# Substitution analysis of a nanobody designed against an Allacma fusca DUF4806 protein

The target was a DUF4806 domain-containing protein from Allacma fusca, possibly a single domain of it.

Target sequence: MEHRPNAIMDVDADDIDFELLPFNNENDLRIFAEKLASDKALRYKTVQRFESFGGRKLSLQVGAILSDLLTDELAKTFSWLGQRGNANFSQLRLQKPIYAAAKRTAKEAGVVTQIQVKEAIENWLRHARDRIEAKKKKR

Starting nanobody (VHH), numbered sequentially along the chain: QVQLAESGGGLVQPGGSLRLSCSASGGWVILDDMGWYRQAPGKQRELVASIEMDESGATNYADSVKGRFTISRDNVEKRVYLEMNNLKPEDTAVYYCNAERSWIFYWGQGTQVTVSS

Predicted starting complex, target first:
Amino acid sequence: MEHRPNAIMDVDADDIDFELLPFNNENDLRIFAEKLASDKALRYKTVQRFESFGGRKLSLQVGAILSDLLTDELAKTFSWLGQRGNANFSQLRLQKPIYAAAKRTAKEAGVVTQIQVKEAIENWLRHARDRIEAKKKKR
Amino acid sequence: QVQLAESGGGLVQPGGSLRLSCSASGGWVILDDMGWYRQAPGKQRELVASIEMDESGATNYADSVKGRFTISRDNVEKRVYLEMNNLKPEDTAVYYCNAERSWIFYWGQGTQVTVSS
């Protein structure tokens, strides 16, 4: 039997901690992020969940994680530092668990840096409106 | 790299006691916390107890083990202990020593604890 955290996770079926995902409002996302700071069990489960998305490259994994975590409608209200009246994503400190998961996915295959994770998050946030518009056109 | 090694598992009768030990090498000073997780067959790995590695030494326990298990640390020998008293069949699991640094989790190899009459 697999004893590694990432091999047995089925977060949707058995884990009430993630039942509200994706978040569609800033307050619920902020509460989740604050709980992560104080709850080791939740931190473990969250990193395990984020790692399970995997991906051939960092930007794809980060995008999958973020799309699981928040809706595009919520994402468009954020920027990395809260520029132009947006909410400040970096203050949630969600880059920490994303970085931890990305490092586990990379293992021996390559180097993941905190700057690369930040840039992937920032790019994903910046294009939220484009993703919303693309969905309308495919209709 | 942080390396963790557990010892102290075994077979005990209900109501018995065991003491698990975990040695840590390659990073004791930089760890945020250490602790114990357990995984029973067919279940997810769950936190049992943790202890912060800062001056506070704050501890946290799963509700199912409060009052029966005690986590402690020895900064000189770089070890963490789990004293398990009044053991129950539902405590049967592989117990893993864990360390965390900046949300990166390090694991020992696991030690089996079996509580059976």
């Amino acid at each position: 039997m697999e004893h590694r955290p990432n091999a047995i996770m089925d977060v949707d079926a058995d884990d009430i901690d993630f039942e509200l995902l994706p978040f569609n409002n800033e307050n619920d996302l902020r509460i989740f992020a604050e709980k992560l700071a104080s709850d080791k069990a939740l931190r473990y489960k969250t990193v395990q969940r984020f790692e399970s998305f995997g991906g051939r490259k960092l930007s794809l994994q980060v995008g999958a994680i973020l799309s699981d975590l928040l809706t595009d409608e919520l994402a468009k209200t954020f920027s990395w530092l809260g520029q132009r009246g947006n909410a400040n994503f970096s203050q949630l400190r969600l880059q920490k668990p994303i970085y931890a998961a990305a490092k586990r996915t990379a293992k021996e295959a390559g180097v993941v840096t905190q700057i690369q994770v930040k840039e992937a998050i920032e790019n994903w946030l910046r294009h939220a409106r484009d993703r919303i518009e693309a969905k309308k056109k495919k209709r | 790299q942080v390396q963790l090694a557990e010892s102290g598992g075994g077979l005990v009768q209900p109501g018995g006691s065991l003491r698990l030990s975990c040695s840590a090498s390659g990073g004791w000073v930089i760890l945020d916390d250490m602790g114990w997780y357990r995984q029973a067959p067919g279940k997810q790995r769950e936190l049992v107890a943790s202890i912060e590695m800062d001056e506070s030494g704050a501890t946290n326990y799963a509700d199912s083990v409060k009052g029966r298990f005690t986590i402690s640390r020895d900064n000189v020998e770089k070890r963490v202990y789990l004293e398990m008293n009044n053991l129950k069949p539902e405590d049967t699991a592989v117990y893993y020593c864990n360390a965390e640094r900046s949300w990166i989790f390090y694991w020992g190899q696991g030690t089996q604890v079996t509580v059976s009459s």

All structures and binding outcomes described here were computed, and none was tested experimentally.

Step 1. Phe105Val was introduced in CDR3 of the starting nanobody, where the phenylalanine had packed against target Arg43 and Tyr44. The predicted outcome for engagement of the target was a large loss, and the starting design remained the parent. The variant could not be placed reliably on the target. A short, branched valine probably could not cover the surface that the aromatic ring had reached.

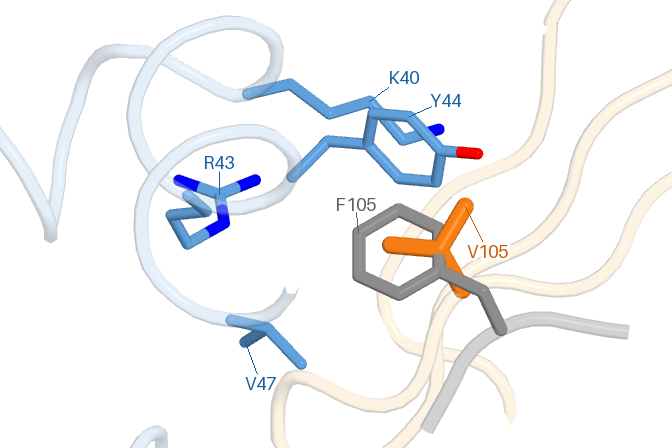
Phe105Val beside target Lys40, Arg43, Tyr44 and Val47, with the old side chain in gray, the new one in orange and target residues in blue. Only one of the repeated predictions is pictured each time, with dashes for its possible hydrogen bonds; the discussion ignores those that don't recur across predictions.

Step 2. Glu100Pro replaced a CDR3 glutamate that had formed salt bridges with target Lys40 and Arg43. The substitution appeared strongly detrimental to predicted binding and was dropped. No dependable binding arrangement emerged. Proline offers no charge to these basic residues and also restricts the backbone, and either effect could have contributed.

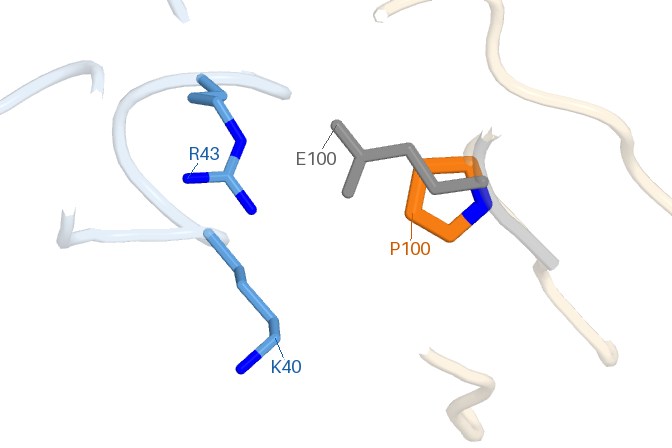
Glu100Pro with target Lys40 and Arg43.

Step 3. Ser50Lys/Glu100Pro/Phe105Leu combined a change at CDR2 Ser50, which had rested against target Lys40, with changes at the salt-bridging Glu100 and the packing residue Phe105. Modeling suggested that the binder lost much of its affinity, so the parent was kept. The position of the variant on the target was uncertain. Glu100Pro had been enough for a large loss on its own, so the result said little about the other substitutions.

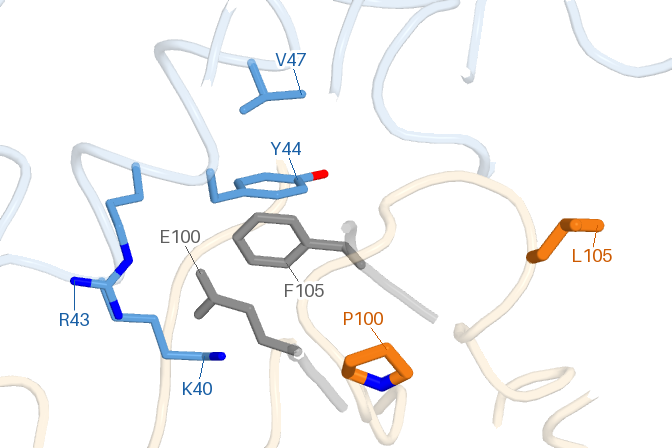
Phe105Leu and Glu100Pro, laid onto the parent's pose, with target Lys40, Arg43, Tyr44 and Val47.

Step 4. Ser50Glu/Asn98Ser/Trp103Phe altered Ser50 again, together with two CDR3 residues. Asn98 had hydrogen-bonded to target Lys40, and Trp103 had lain against target Leu36, Arg43, Val47, Lys96 and Pro97. Judged against the parent, the variant's predicted hold on the target was looser, and it was set aside. No reliable complex was obtained. Disturbed contacts around target Lys40 were a possible cause, but the effects of the three substitutions could not be separated.

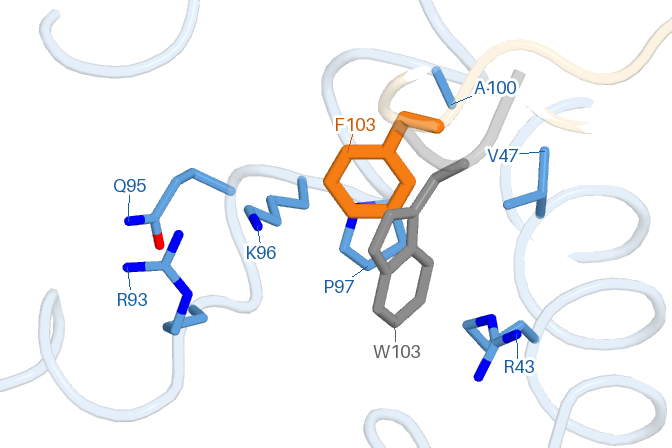
Trp103Phe, laid onto the parent's pose, with target residues including Arg43, Val47, Lys96 and Pro97.

Step 5. Ser50Thr added a methyl group to the serine that touched target Lys40. The computed outcome for engagement was a loss, and the parent was unchanged. The model did not settle on a trustworthy orientation. Because threonine keeps the hydroxyl, the result suggested that there was little room for extra bulk beside the lysine.

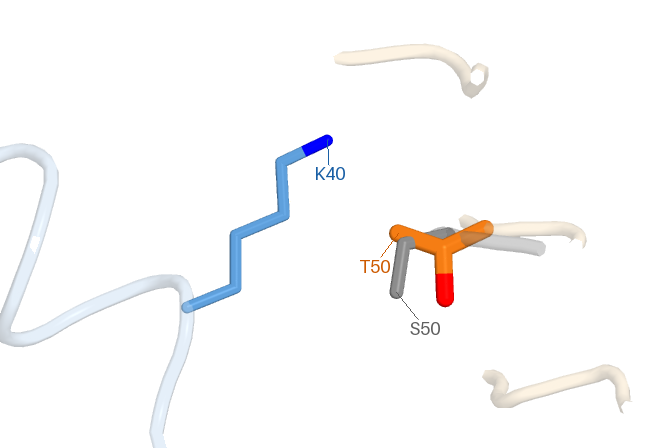
Ser50Thr next to target Lys40.

Step 6. Ile104Asp placed an acid in CDR3, where the isoleucine had packed against target Ala100. It appeared strongly beneficial to predicted binding, and the variant became the parent. Asp104 formed a salt bridge with target Lys103, the nanobody shifted on the target, and binder Glu100 now packed against target Arg43 as well as pairing with its charge. Matching a nearby positive charge was evidently worth more than a small hydrophobic contact, although the repositioning may also have helped.

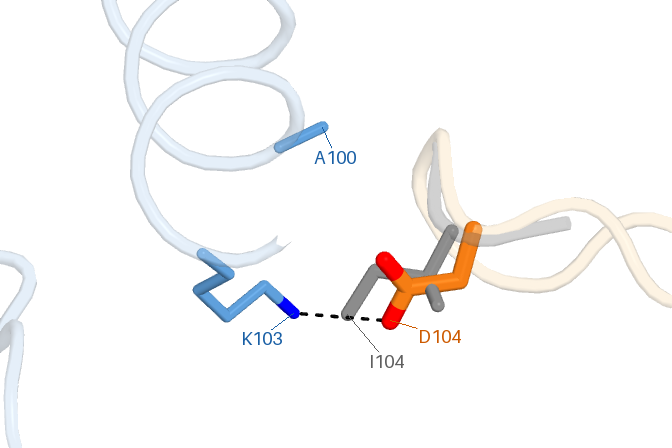
Ile104Asp with target Ala100 and Lys103.

Step 7. Glu52Arg reversed the charge of a CDR2 residue that had made no consistent contact with the target. Modeling suggested that the binder gained affinity, and the substitution was carried forward alongside Asp104. Arg52 lay close to target Arg43, an arrangement of like charges that would ordinarily be unfavorable, while binder Phe105 gained a contact with target Val47. That extra packing may have helped, but the contacts did not clearly explain the gain.

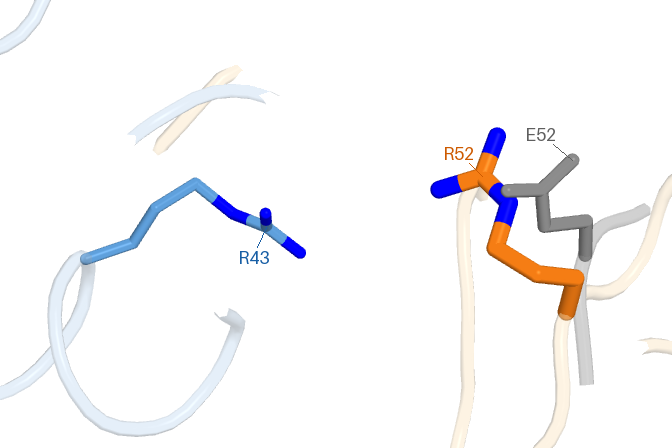
Glu52Arg near target Arg43.

Step 8. Trp103Lys replaced the CDR3 ring that spanned target Leu36, Arg43, Val47, Lys96 and Pro97. Relative to the parent, the predicted hold on the target was much looser, and the substitution was rejected. The variant had no well-defined placement. Lysine probably lacked the broad face needed to cover this largely nonpolar patch, and it would have brought a positive charge near target Arg43 and Lys96.

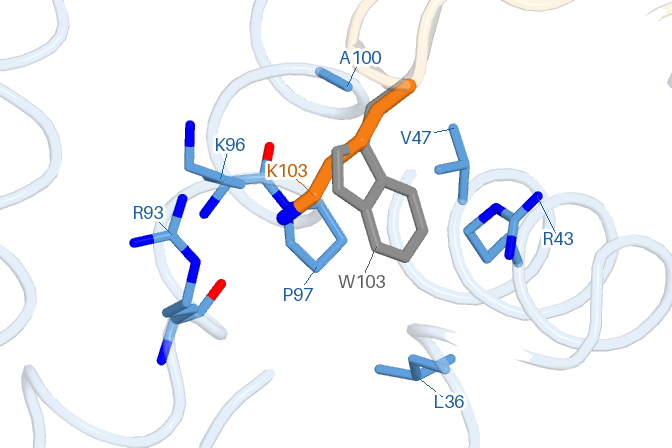
Trp103Lys, laid onto the parent's pose, with target residues including Leu36, Arg43, Val47, Lys96 and Pro97.

Step 9. Ser50Glu/Trp103Tyr/Phe105Trp changed the serine beside target Lys40 and both CDR3 rings, of which Trp103 had covered the patch around target Pro97 and Phe105 had touched target Arg43, Tyr44 and Val47. The predicted outcome for engagement was a large loss, and none of the substitutions was kept. The nanobody moved, and Glu50 formed a salt bridge with target Lys40, but binder Asp33 in CDR1 and framework Tyr37 and Leu47 stopped packing against that lysine. Tyr103 kept the tryptophan's contacts except target Leu36, while Trp105 lay against target Lys40 and Tyr44. The new charge pair apparently did not offset the disrupted packing, though no single substitution could be blamed.

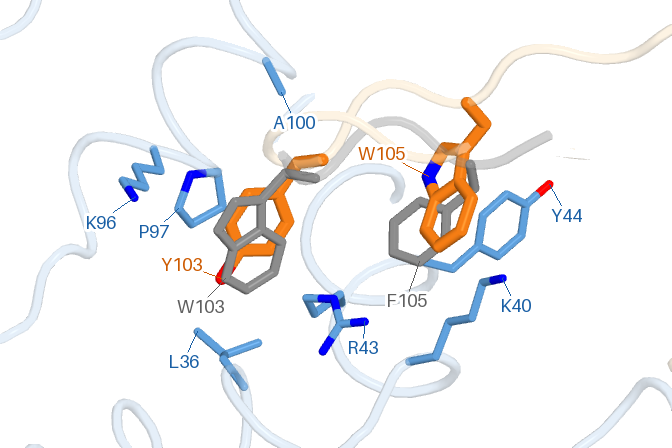
Trp103Tyr and Phe105Trp with target residues including Leu36, Lys40, Arg43, Tyr44 and Pro97.

Step 10. Phe105Ala removed the ring that had contacted target Arg43, Tyr44 and Val47. It appeared strongly detrimental to modeled binding and was discarded. Ala105 made no lasting contact, and the nanobody shifted so that its Arg45 met target Tyr44. Binder Glu100 lost its packing against target Arg43, binder Arg52 moved away from that arginine, and Trp103 lost target Val47. Together with the valine result, this suggested that a large side chain at position 105 helped to seat its neighbors.

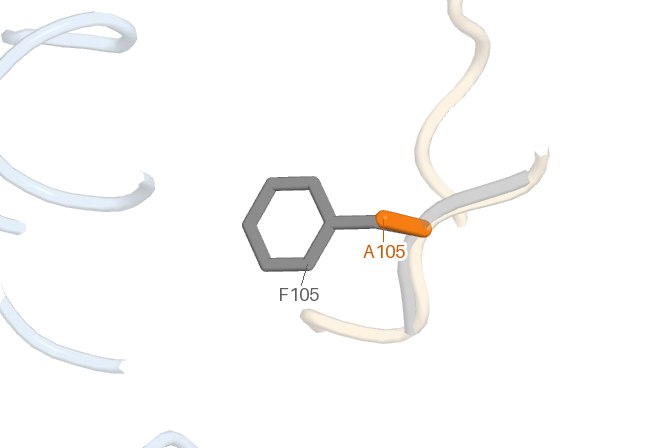
Phe105Ala, with the parent laid onto the variant's pose and no target residue close enough to be drawn.

Step 11. Glu55Arg/Ser102Asn/Trp103Phe changed CDR2 Glu55 and CDR3 Ser102, neither of which had made regular contact, along with the tryptophan that covered target Leu36, Arg43, Val47, Lys96 and Pro97. Modeling suggested a gain in affinity, and the variant became the parent with all three substitutions. Phe103 touched the same residues as the tryptophan, Asn102 grazed target Lys96 and Ala100, and Arg55 made no stable contact. The source of the gain was not isolated. A smaller ring evidently sufficed here, which suggested that the loss in step 4 arose from the accompanying substitutions or the different parent.

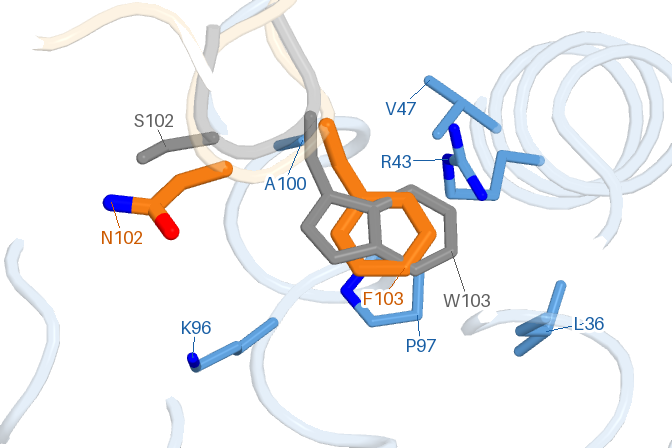
Trp103Phe and Ser102Asn with target Leu36, Arg43, Val47, Lys96, Pro97 and Ala100.

Step 12. Glu100Thr put a short, neutral residue in place of the glutamate that bridged target Lys40 and Arg43 and packed against the latter. Compared with the parent, the computed hold on the target was much looser, and the glutamate was retained. Thr100 only brushed target Lys40. Binder Leu47 and Ser50 lost contact with that lysine while Phe105 gained it, and Arg52 no longer lay near target Arg43. Since threonine is less restrictive for the backbone than proline, the missing salt bridges were the likeliest cause common to both variants.

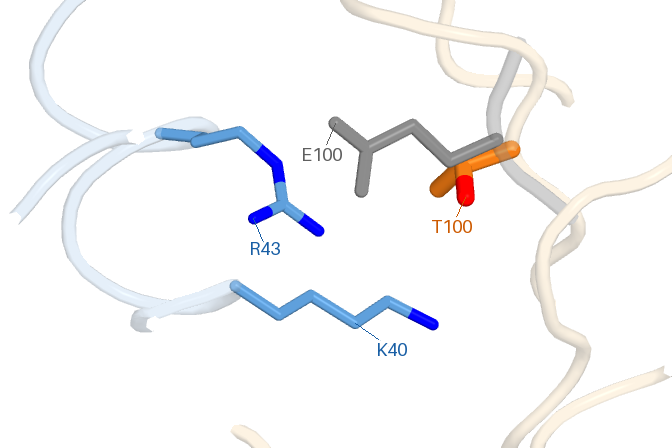
Glu100Thr with target Lys40 and Arg43.

Step 13. Glu100Trp exchanged the same salt-bridging glutamate for a large aromatic residue. The predicted outcome for engagement was a large loss, and the parent stood. No credible pose was found. Although tryptophan can stack against lysine and arginine, bulk apparently could not replace the negative charge at this site.

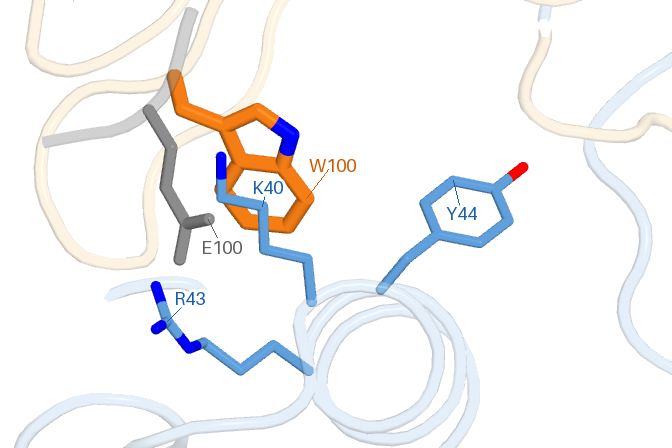
Glu100Trp with target Lys40, Arg43 and Tyr44.

Step 14. Phe103Ser removed the CDR3 ring lying across target Leu36, Arg43, Val47, Lys96 and Pro97. It appeared strongly detrimental to predicted binding and was not adopted. Ser103 reached only target Pro97, while binder Phe105 picked up a contact with target Lys40. As with lysine at this position, the loss was consistent with a need for a broad hydrophobic face.

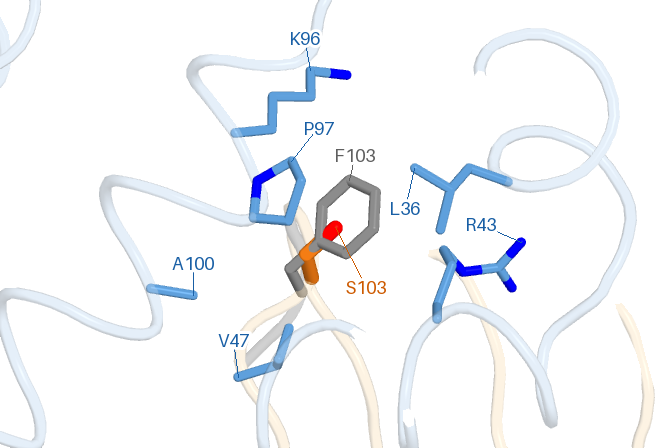
Phe103Ser with target Leu36, Arg43, Val47, Lys96, Pro97 and Ala100.

Step 15. Phe105Leu replaced the ring that, in this parent, packed against target Arg43 and Tyr44. Modeling suggested that the binder lost affinity, and phenylalanine was kept. Leu105 maintained contact with target Tyr44 but not Arg43. The penalty was milder than those of valine and alanine in earlier parents, plausibly because leucine preserved more hydrophobic bulk while still lacking the reach of the ring.

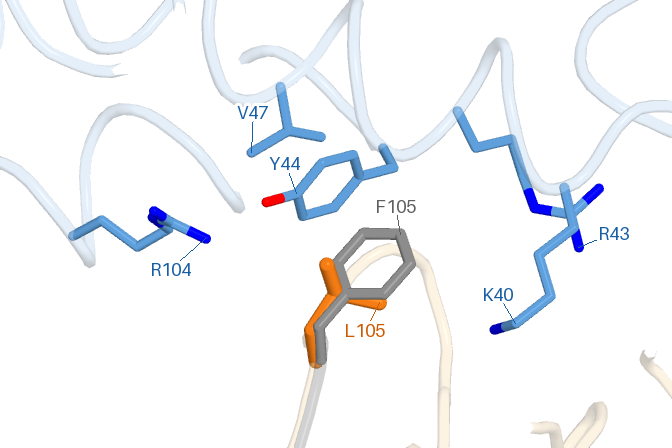
Phe105Leu with target Lys40, Arg43, Tyr44, Val47 and Arg104.

Step 16. Glu100Arg reversed the charge of the residue paired with target Lys40 and Arg43. Judged against the parent, the variant's predicted hold was much looser, and it was rejected. The complex could not be modeled with confidence. Arginine would have replaced attraction with repulsion, in keeping with the losses seen whenever this acid was removed.

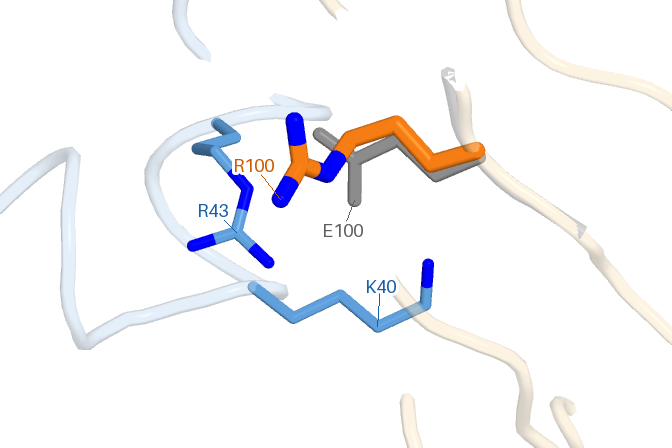
Glu100Arg, laid onto the parent's pose, with target Lys40 and Arg43.

The best design was the variant from step 11, which carried Glu52Arg/Glu55Arg/Ser102Asn/Trp103Phe/Ile104Asp. Its interface was modeled with confidence, and its predicted binding was far better than that of the starting nanobody.

Final sequence: QVQLAESGGGLVQPGGSLRLSCSASGGWVILDDMGWYRQAPGKQRELVASIRMDRSGATNYADSVKGRFTISRDNVEKRVYLEMNNLKPEDTAVYYCNAERNFDFYWGQGTQVTVSS

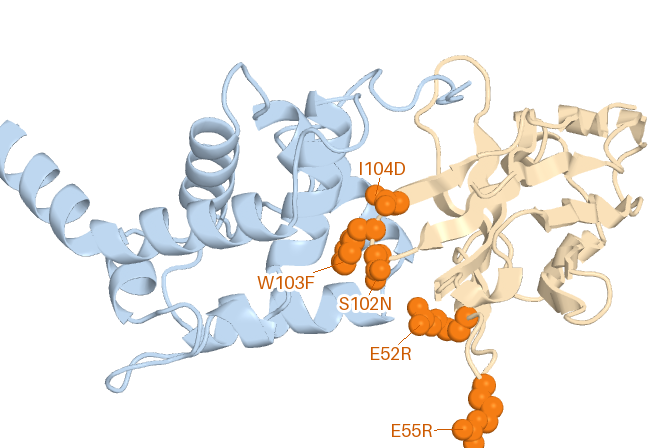
The final complex, with the target in pale blue, the binder in pale orange and side chains that differ from the start as orange spheres.

Overall, the predictions favored a binder that met this helical target surface with acids at its basic residues and aromatic rings at the neighboring nonpolar patches. Binder Glu100 paired with target Lys40 and Arg43, and Asp104, the largest gain from a single substitution, paired with target Lys103. Position 103 of the binder suited phenylalanine or tryptophan across target Leu36, Arg43, Val47, Lys96 and Pro97, and position 105 suited phenylalanine against target Arg43 and Tyr44. Binder Asp33, Tyr37, Leu47, Ser50 and Asn98 surrounded target Lys40, and Tyr37 and framework Trp107 touched target Tyr44, although of these only Ser50 was varied alone. Arg52 was favored for unclear reasons, and Arg55 and Asn102 were supported only in combination. The predictions argued against removing the acid at binder position 100, giving up the ring at 103 or 105, and enlarging Ser50.